Interviewer: The binder covers a largely helical surface of a HEPN domain-containing protein from Methanomicrobiales.

The target sequence is: MIRRSDKEICDLLVKSRQRLSAAHLLCKEGLYEDAVNRAYYAMYLSALALLRRKGIQVKTHAGLIAAIGSAYVQTGELAPEHGRALNLAEELREEVEYTICRTISREEAASVIVKAHDFALAAEHIIAGTAH

The starting antibody Fv is: VH: EVQLVQSGAEVKKPGESLKISCKGSGYTLTFPGDHWVRQAPGQRLEWMGSIYTRGGSKAYNQKFKDRFVFSLDTSVSTAYLQISSLKAEDTAVYYCARETYGTLDYWGQGTTVTVSS VL: DIQMTQSPSSVSASVGDRVTITCSASQGIDGLLNWYQQKPGKAPKLLIYHANRLQSGVPSRFSGSGSGTDFTLTISSLQPEDFATYYCQYEYQYFYTFGGGTKLEIK

Predicted starting complex, target first:
């Protein structure tokens, strides 16, 4: 039996994986800015799943990053590199969106995609651990 | 852990066909693509091509675009390599691998194919 | 098409030695170059990805560096389990290219 909150968390994790798959394909097609955008949103959705697990609601990207820091990194549940990766990915997404001359290299996109995958995997492991 | 288990060794005659399977376990279906790599006895690794879960697109090394067909059955987490009209030069070990992000970080144990008269 | 040339094709070394293996691209590439170890009768194993990032579970004696056309894999102090064949690999827009391999043998 799946409770409503467990279904929402599962749906967020599924959507995170879909964004990550899209980021990978966009990167292969040379669409690096779009790939970074999708990779960040994969991390965002995984982060939402983690916060929903603790009943925490956020309204902004900055609020989400801060809440992951306080609720998961400071507690030792999430390694600090994942909190840093989330923050750096959001900064890069903003740079791309608001800086006309900023372009993303394939190396930068690939780095963000790897970090997003590792973040999503860490989130999945944390959530699966509470099921047992 | 993630494991890729390939079907067993095959001994074939020229002109026959075969289908190698590569079944994944120990993960959710998060891998974007499945790859096939050939290694003839004493030779280097040769990338044969890939098939991607999302969209079903395939990429072939030009050398292998004829007689070699990739397919994927996501319901059982299994990739397939079909080789038709076998030739003696097809004698090799065939590996499957799962791609993460431009890297091949999970590999099957390999399937030895011997084609002889 | 980008070709990857490894050198040397083979090298003999003793336990404790420092060994450097080179992979050269036929034209300038980005740093998304990977290194694999293959022991006889076994599948390859990823060691280094994206030129210099260590795969999980790989000992720190392995390191990678390079940019442009020239990339290196360094083993700082050889152990008995390091005698194997090493391959570099590059991917661009779905297409994968392996180097010819470098066989590392016991002296």
């Amino acid at each position: 039996m799946i409770r409503r909150s467990d279904k929402e968390i599962c749906d967020l994790l599924v959507k995170s994986r879909q964004r990550l798959s899209a980021a990978h394909l966009l990167c292969k097609e040379g669409l690096y800015e779009d790939a970074v955008n999708r990779a960040y949103y994969a991390m965002y959705l995984s982060a939402l799943a983690l916060l929903r697990r603790k009943g925490i609601q956020v309204k902004t990207h900055a609020g989400l990053i801060a809440a992951i820091g306080s609720a998961y990194v400071q507690t030792g549940e999430l390694a600090p590199e994942h909190g840093r990766a989330l923050n750096l990915a959001e900064e890069l997404r903003e740079e791309v969106e608001y800086t006309i001359c900023r372009t993303i290299s394939r190396e930068e996109a690939a780095s963000v995609i790897v970090k997003a995958h590792d973040f999503a995997l860490a989130a999945e492991h944390i959530i699966a651990g509470t099921a047992h | 852990e993630v494991q890729l288990v390939q079907s067993g060794a095959e001994v074939k005659k020229p002109g026959e066909s075969l289908k190698i399977s590569c079944k994944g376990s120990g993960y959710t279906l998060t891998f974007p693509g499945d790859h096939w790599v050939r290694q003839a006895p004493g030779q280097r690794l040769e990338w044969m091509g890939s098939i991607y879960t999302r969209g079903g697109s395939k990429a072939y090394n030009q050398k292998f675009k004829d007689r070699f067909v990739f397919s994927l059955d996501t319901s059982v987490s299994t990739a397939y390599l079909q080789i038709s009209s076998l030739k003696a030069e097809d004698t090799a070990v065939y590996y499957c691998a799962r791609e993460t992000y431009g890297t091949l970080d999970y590999w099957g144990q390999g399937t030895t194919v011997t084609v002889s008269s | 098409d980008i070709q990857m040339t490894q050198s040397p094709s083979s090298v003999s070394a003793s336990v404790g030695d420092r060994v450097t293996i080179t992979c050269s691209a036929s034209q300038g590439i980005d740093g998304l170059l990977n290194w694999y170890q293959q022991k006889p009768g076994k599948a390859p194993k990823l060691l280094i990805y994206h030129a210099n990032r260590l795969q999980s579970g790989v000992p720190s004696r392995f390191s990678g560096s390079g940019s442009g056309t020239d990339f290196t894999l360094t083993i700082s102090s050889l152990q008995p389990e390091d005698f194997a064949t090493y391959y570099c690999q590059y991917e661009y827009q779905y297409f994968y290219t392996f180097g010819g391999g470098t066989k590392l043998e016991i002296k």

How do they meet?

Designer: Every structure and effect here comes from a computational prediction of the interface, and none is confirmed by experiment. Numbering is sequential along each chain; H: and L: mark the antibody's heavy and light chains, and target residues have no prefix. Antibody carboxylates pair with Lys28 and Arg106, while hydrophobic side chains cover Ala110, Ile113 and Val114. Each design is compared with the baseline, the best so far.

Interviewer: What does L:D30L/H50V/Y92K do, with a swap in each light-chain CDR?

Designer: It ranks far worse. In the baseline, L:Asp30 forms a salt bridge with Arg106, L:Tyr92 lies against that arginine, and L:His50 touches Ala110. The variant cannot be placed reliably. Removing a negative charge and adding a positive one beside Arg106 may be the trouble, but the swaps cannot be separated.

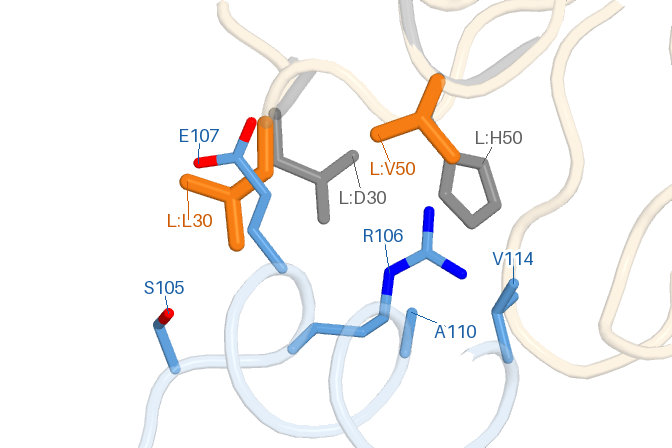
L:D30L/H50V is overlaid on the earlier pose near Arg106, Glu107 and Ala110, with old side chains gray, new ones orange and target residues blue. Each close-up shows one of several predicted models, with close polar atoms joined by dashes; a bond that most other predictions lack is treated as absent in the text.

Interviewer: And H:S57R, in CDR-H2?

Designer: The modelled interface improves. Serine makes no lasting contact, whereas the longer, positive arginine reaches Glu29 and forms a salt bridge, which probably explains the gain. This swap joins the baseline.

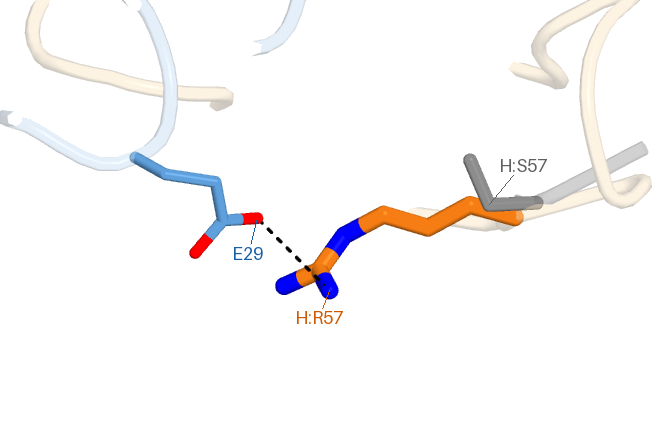
H:S57R is shown with target Glu29.

Interviewer: How about L:L32F, in CDR-L1?

Designer: That ranks worse, so leucine stays. Leucine rests against Arg106, Glu107 and Ala110; phenylalanine keeps only Ala110. The backbone hydrogen bond from L:Gly31 to Glu107 disappears, H:Tyr101 leaves Ile113, and L:His50 moves from Ala110 to Val114. With these neighbours, the larger ring seems to disturb the fit.

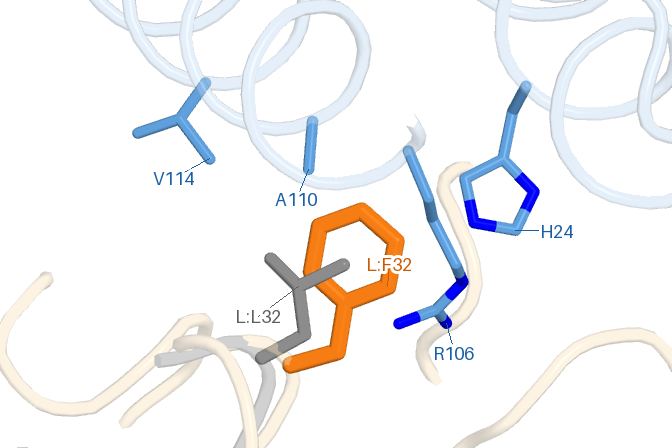
L:L32F appears near His24, Arg106, Ala110 and Val114, with the old binder overlaid on the new pose.

Interviewer: What about H:R54S, in CDR-H2?

Designer: The ranking is essentially unchanged, and the baseline stands. Arginine hydrogen-bonds to the Gln18 backbone and touches Ser21 and Leu25. Serine retains only Leu25, suggesting that the extra reach contributes little.

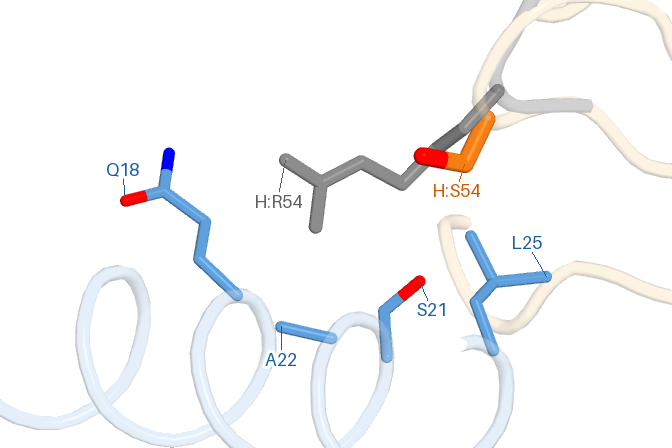
H:R54S is shown with Gln18, Ser21, Ala22 and Leu25.

Interviewer: What happens with L:L32Y?

Designer: The modelled interface deteriorates sharply. Where leucine sits against Arg106, Glu107 and Ala110, tyrosine yields no dependable arrangement. Its bulk, plus a hydroxyl that needs a partner when buried, may be hard to accommodate.

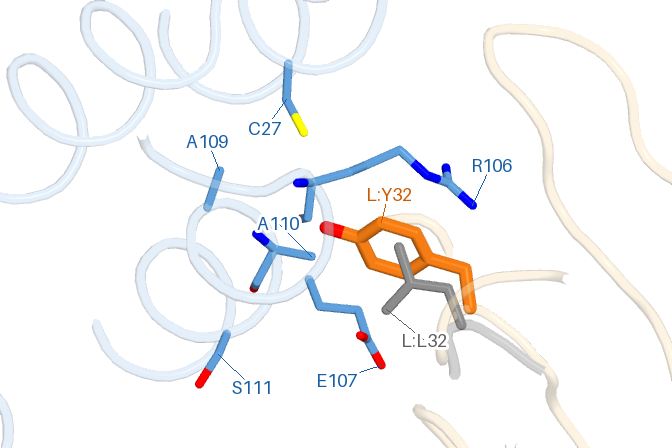
L:L32Y is overlaid on the earlier pose near Cys27, Arg106, Glu107 and Ala110.

Interviewer: And L:Y94V, in CDR-L3?

Designer: It ranks much worse. Tyrosine lies along Lys28 and hydrogen-bonds to Glu29; with valine, the antibody's placement becomes uncertain. A short, nonpolar side chain presumably lacks the reach, and it cannot supply that hydrogen bond.

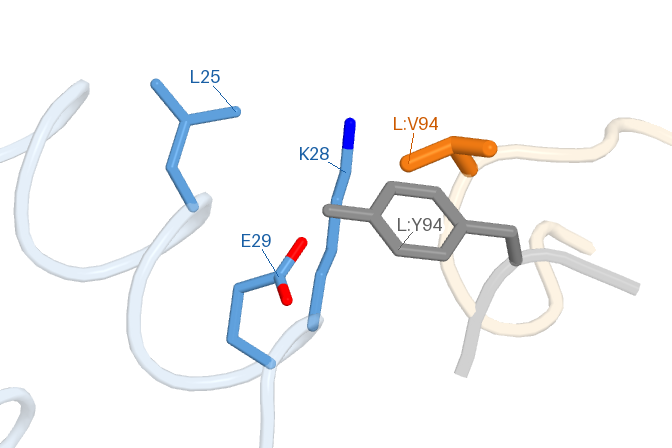
L:Y94V is shown with Leu25, Lys28 and Glu29.

Interviewer: How does H:Y52R/R57Q/T100V fare, across CDR-H2 and CDR-H3?

Designer: Far worse than the baseline. There, H:Tyr52 leans on Lys28, H:Arg57 pairs with Glu29, and H:Thr100 touches His117. The new contacts cannot be assigned with confidence. Arginine could repel Lys28, and neutral glutamine cannot form a salt bridge, but no single swap can be blamed.

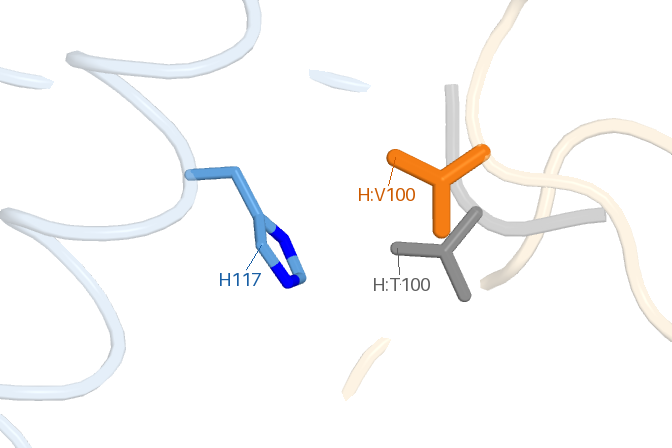
H:T100V is overlaid on the earlier pose beside His117.

Interviewer: What does L:Y96R do in CDR-L3?

Designer: The modelled interface deteriorates greatly. Tyrosine only grazes Lys28, but arginine brings a positive charge close to it. The antibody shifts, and L:Glu91 loses its salt bridge to that lysine. Repulsion is the likely cause, so even a marginal contact position can matter.

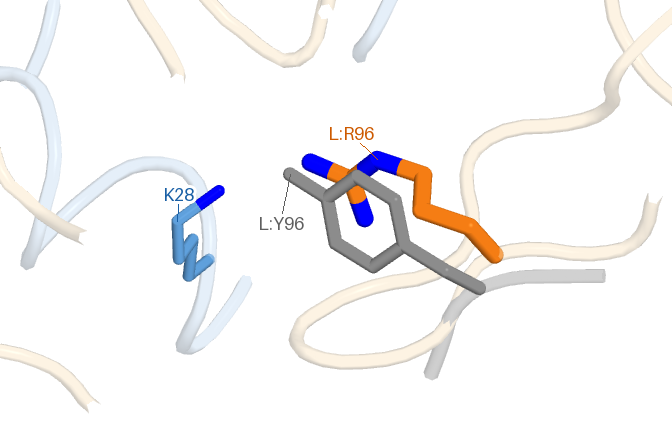
L:Y96R is shown with target Lys28.

Interviewer: And H:P32Y/L:D30E/L:R53S, in CDR-H1, CDR-L1 and CDR-L2?

Designer: This design ranks far worse, with no trustworthy placement. In the baseline, H:Pro32 touches His24, L:Asp30 pairs with Arg106, and L:Arg53 sits near the similarly charged Lys115. Tyrosine adds bulk and glutamate extends the charge's reach, so either might upset the fit, but the cause is unresolved.

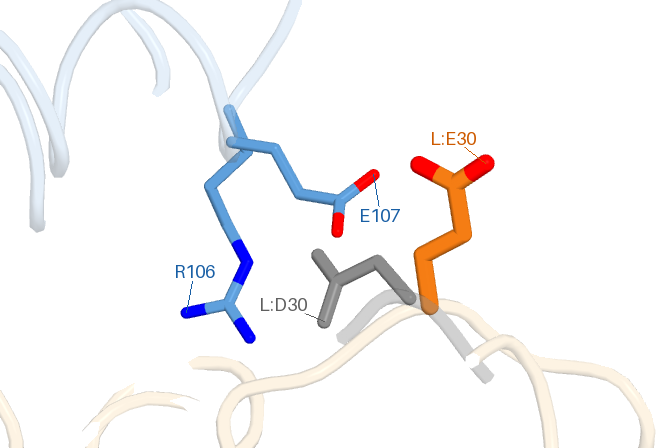
L:D30E is overlaid on the earlier pose beside Arg106 and Glu107.

Interviewer: What about H:T28E/L:G31Y/L:Y90R, in CDR-H1, CDR-L1 and CDR-L3?

Designer: The modelled interface deteriorates severely. H:Thr28 only brushes Arg17 and Glu124, but the L:Gly31 backbone hydrogen-bonds to Glu107, and L:Tyr90 to Arg106. None of the replacements holds a stable contact, and light-chain contacts with Glu107, Ala110 and Val114 are lost elsewhere. H:Tyr52 gains Leu25 and L:Arg53 pairs with Asp118, evidently without compensating.

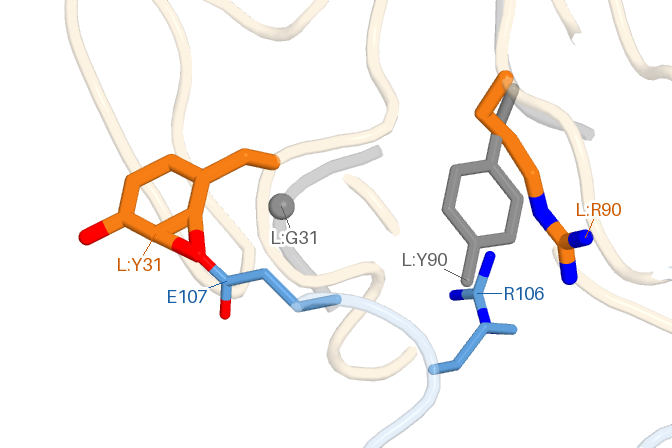
L:G31Y/Y90R is shown with Arg106 and Glu107.

Interviewer: How does H:Y27H/H:Y101F/L:L32I compare?

Designer: It ranks much worse. H:Tyr27, in CDR-H1, has no consistent contact, while H:Tyr101, in CDR-H3, nestles among Leu20, His24, Ile113 and His117, and L:Leu32 meets Arg106, Glu107 and Ala110. The variant has no reliable geometry to explain the loss. Removing a hydroxyl or moving a branch looks conservative, but these swaps are not isolated.

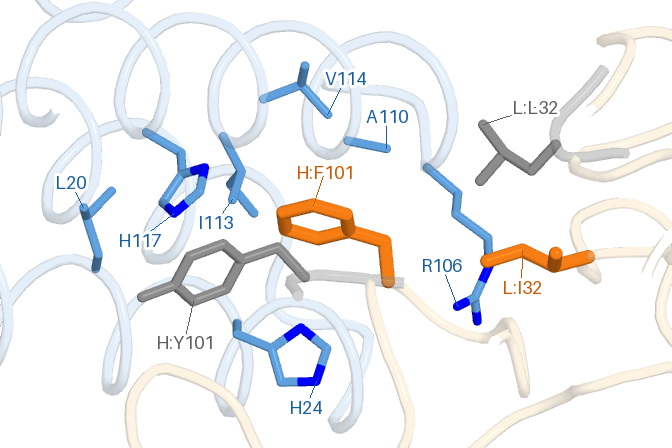
H:Y101F/L:L32I is shown with Leu20, His24, Arg106, Ala110, Ile113 and His117.

Interviewer: And L:R53Y, in CDR-L2?

Designer: It ranks about level, so arginine stays. Tyrosine removes the positive charge near Lys115 but finds no lasting contact. That like-charge approach apparently costs little.

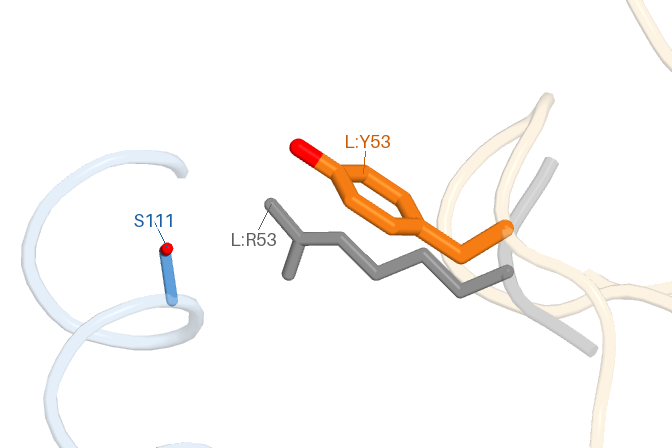
L:R53Y is shown with target Ser111.

Interviewer: What comes of H:G102Q/L:E91I/L:Y94D, in the CDR3 loops?

Designer: A large deterioration in the modelled interface. In the baseline, H:Gly102 skims His24, L:Glu91 forms salt bridges with Lys28 and Arg106, and L:Tyr94 meets Lys28 and Glu29. The variant's position is uncertain. Isoleucine cannot make those bridges and aspartate could repel Glu29, though each swap's share is unknown.

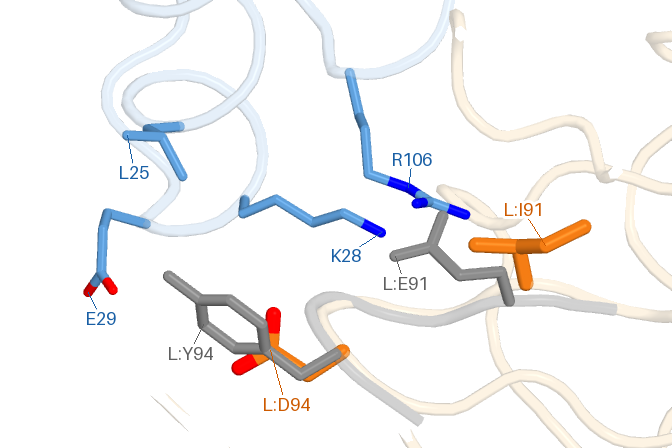
L:E91I/Y94D is overlaid on the earlier pose near Leu25, Lys28, Glu29 and Arg106.

Interviewer: What about H:L29P, in CDR-H1?

Designer: The ranking holds roughly steady, and the swap is not kept. Leucine lies against Arg17 and Leu121, while proline just brushes Arg17. Those contacts appear dispensable.

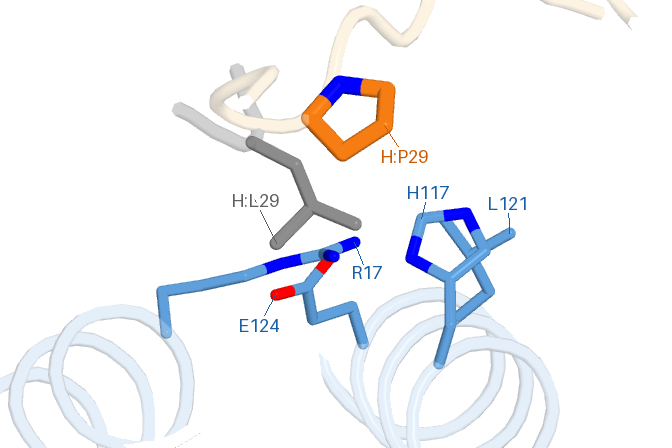
H:L29P is shown with Arg17, His117, Leu121 and Glu124.

Interviewer: And L:G31E/L32F/Y94W, in CDR-L1 and CDR-L3?

Designer: It ranks better and becomes the baseline. The antibody shifts, and L:Glu31 touches Val114 in place of glycine's backbone bond to Glu107. L:Phe32 keeps leucine's contacts with Arg106 and Ala110, leaves Glu107, and adds His24, Cys27, Ile113 and Val114. L:Trp94 preserves tyrosine's Lys28 contact and Glu29 hydrogen bond while reaching Leu25.

Elsewhere, H:Tyr52 gains Leu25, L:Asp30 gains Ala110, and H:Tyr101 trades Ile113 for Arg17, while H:Glu99 loses its hydrogen bond to His24 and H:Thr100 leaves His117. Since L:L32F alone ranks worse, the accompanying swaps may let its ring settle differently. The credit belongs to the combination.

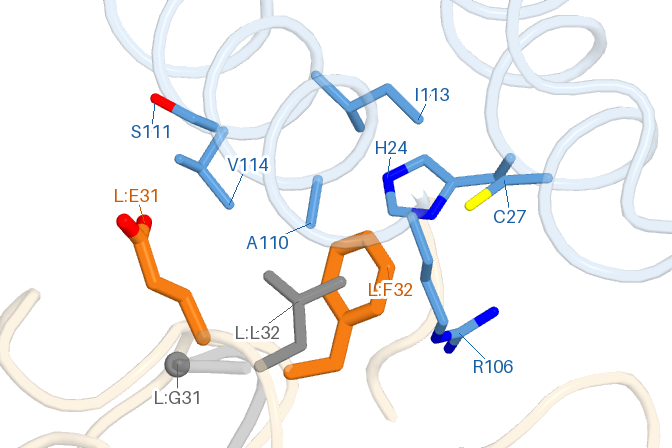
L:G31E/L32F appears near His24, Cys27, Arg106, Ala110, Ile113 and Val114, with the old binder overlaid on the new pose.

Interviewer: Which design is best overall?

Designer: The one carrying H:S57R and L:G31E/L32F/Y94W. It ranks far better than the start, and its interface is predicted with moderate confidence.

Its sequence is: VH: EVQLVQSGAEVKKPGESLKISCKGSGYTLTFPGDHWVRQAPGQRLEWMGSIYTRGGRKAYNQKFKDRFVFSLDTSVSTAYLQISSLKAEDTAVYYCARETYGTLDYWGQGTTVTVSS VL: DIQMTQSPSSVSASVGDRVTITCSASQGIDEFLNWYQQKPGKAPKLLIYHANRLQSGVPSRFSGSGSGTDFTLTISSLQPEDFATYYCQYEYQWFYTFGGGTKLEIK

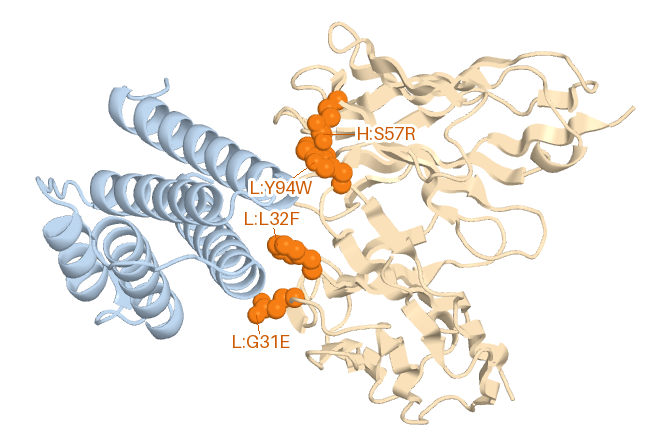
The whole final complex shows the target in pale blue and the binder in pale orange, with side chains that differ from the start as orange spheres.

Interviewer: So what does this target want from a binder?

Designer: The predictions favor complementary charges: H:Glu99 and L:Glu91 at Lys28, L:Asp30 at Arg106, and H:Arg57 at Glu29. They also favor aromatic side chains that can hydrogen-bond, with H:Tyr52, L:Trp94 and L:Tyr96 around Lys28 and Glu29, and H:Tyr101 between Arg17 and His117. The patch around Ala110 suits a hydrophobic residue at light-chain position 32, though phenylalanine is favored only alongside its partner swaps.

They argue against placing positive charge beside Lys28, shrinking light-chain position 94 to valine, or putting a ring at light-chain position 32 on its own. Combinations that remove the carboxylates facing Lys28 and Arg106 are also best avoided.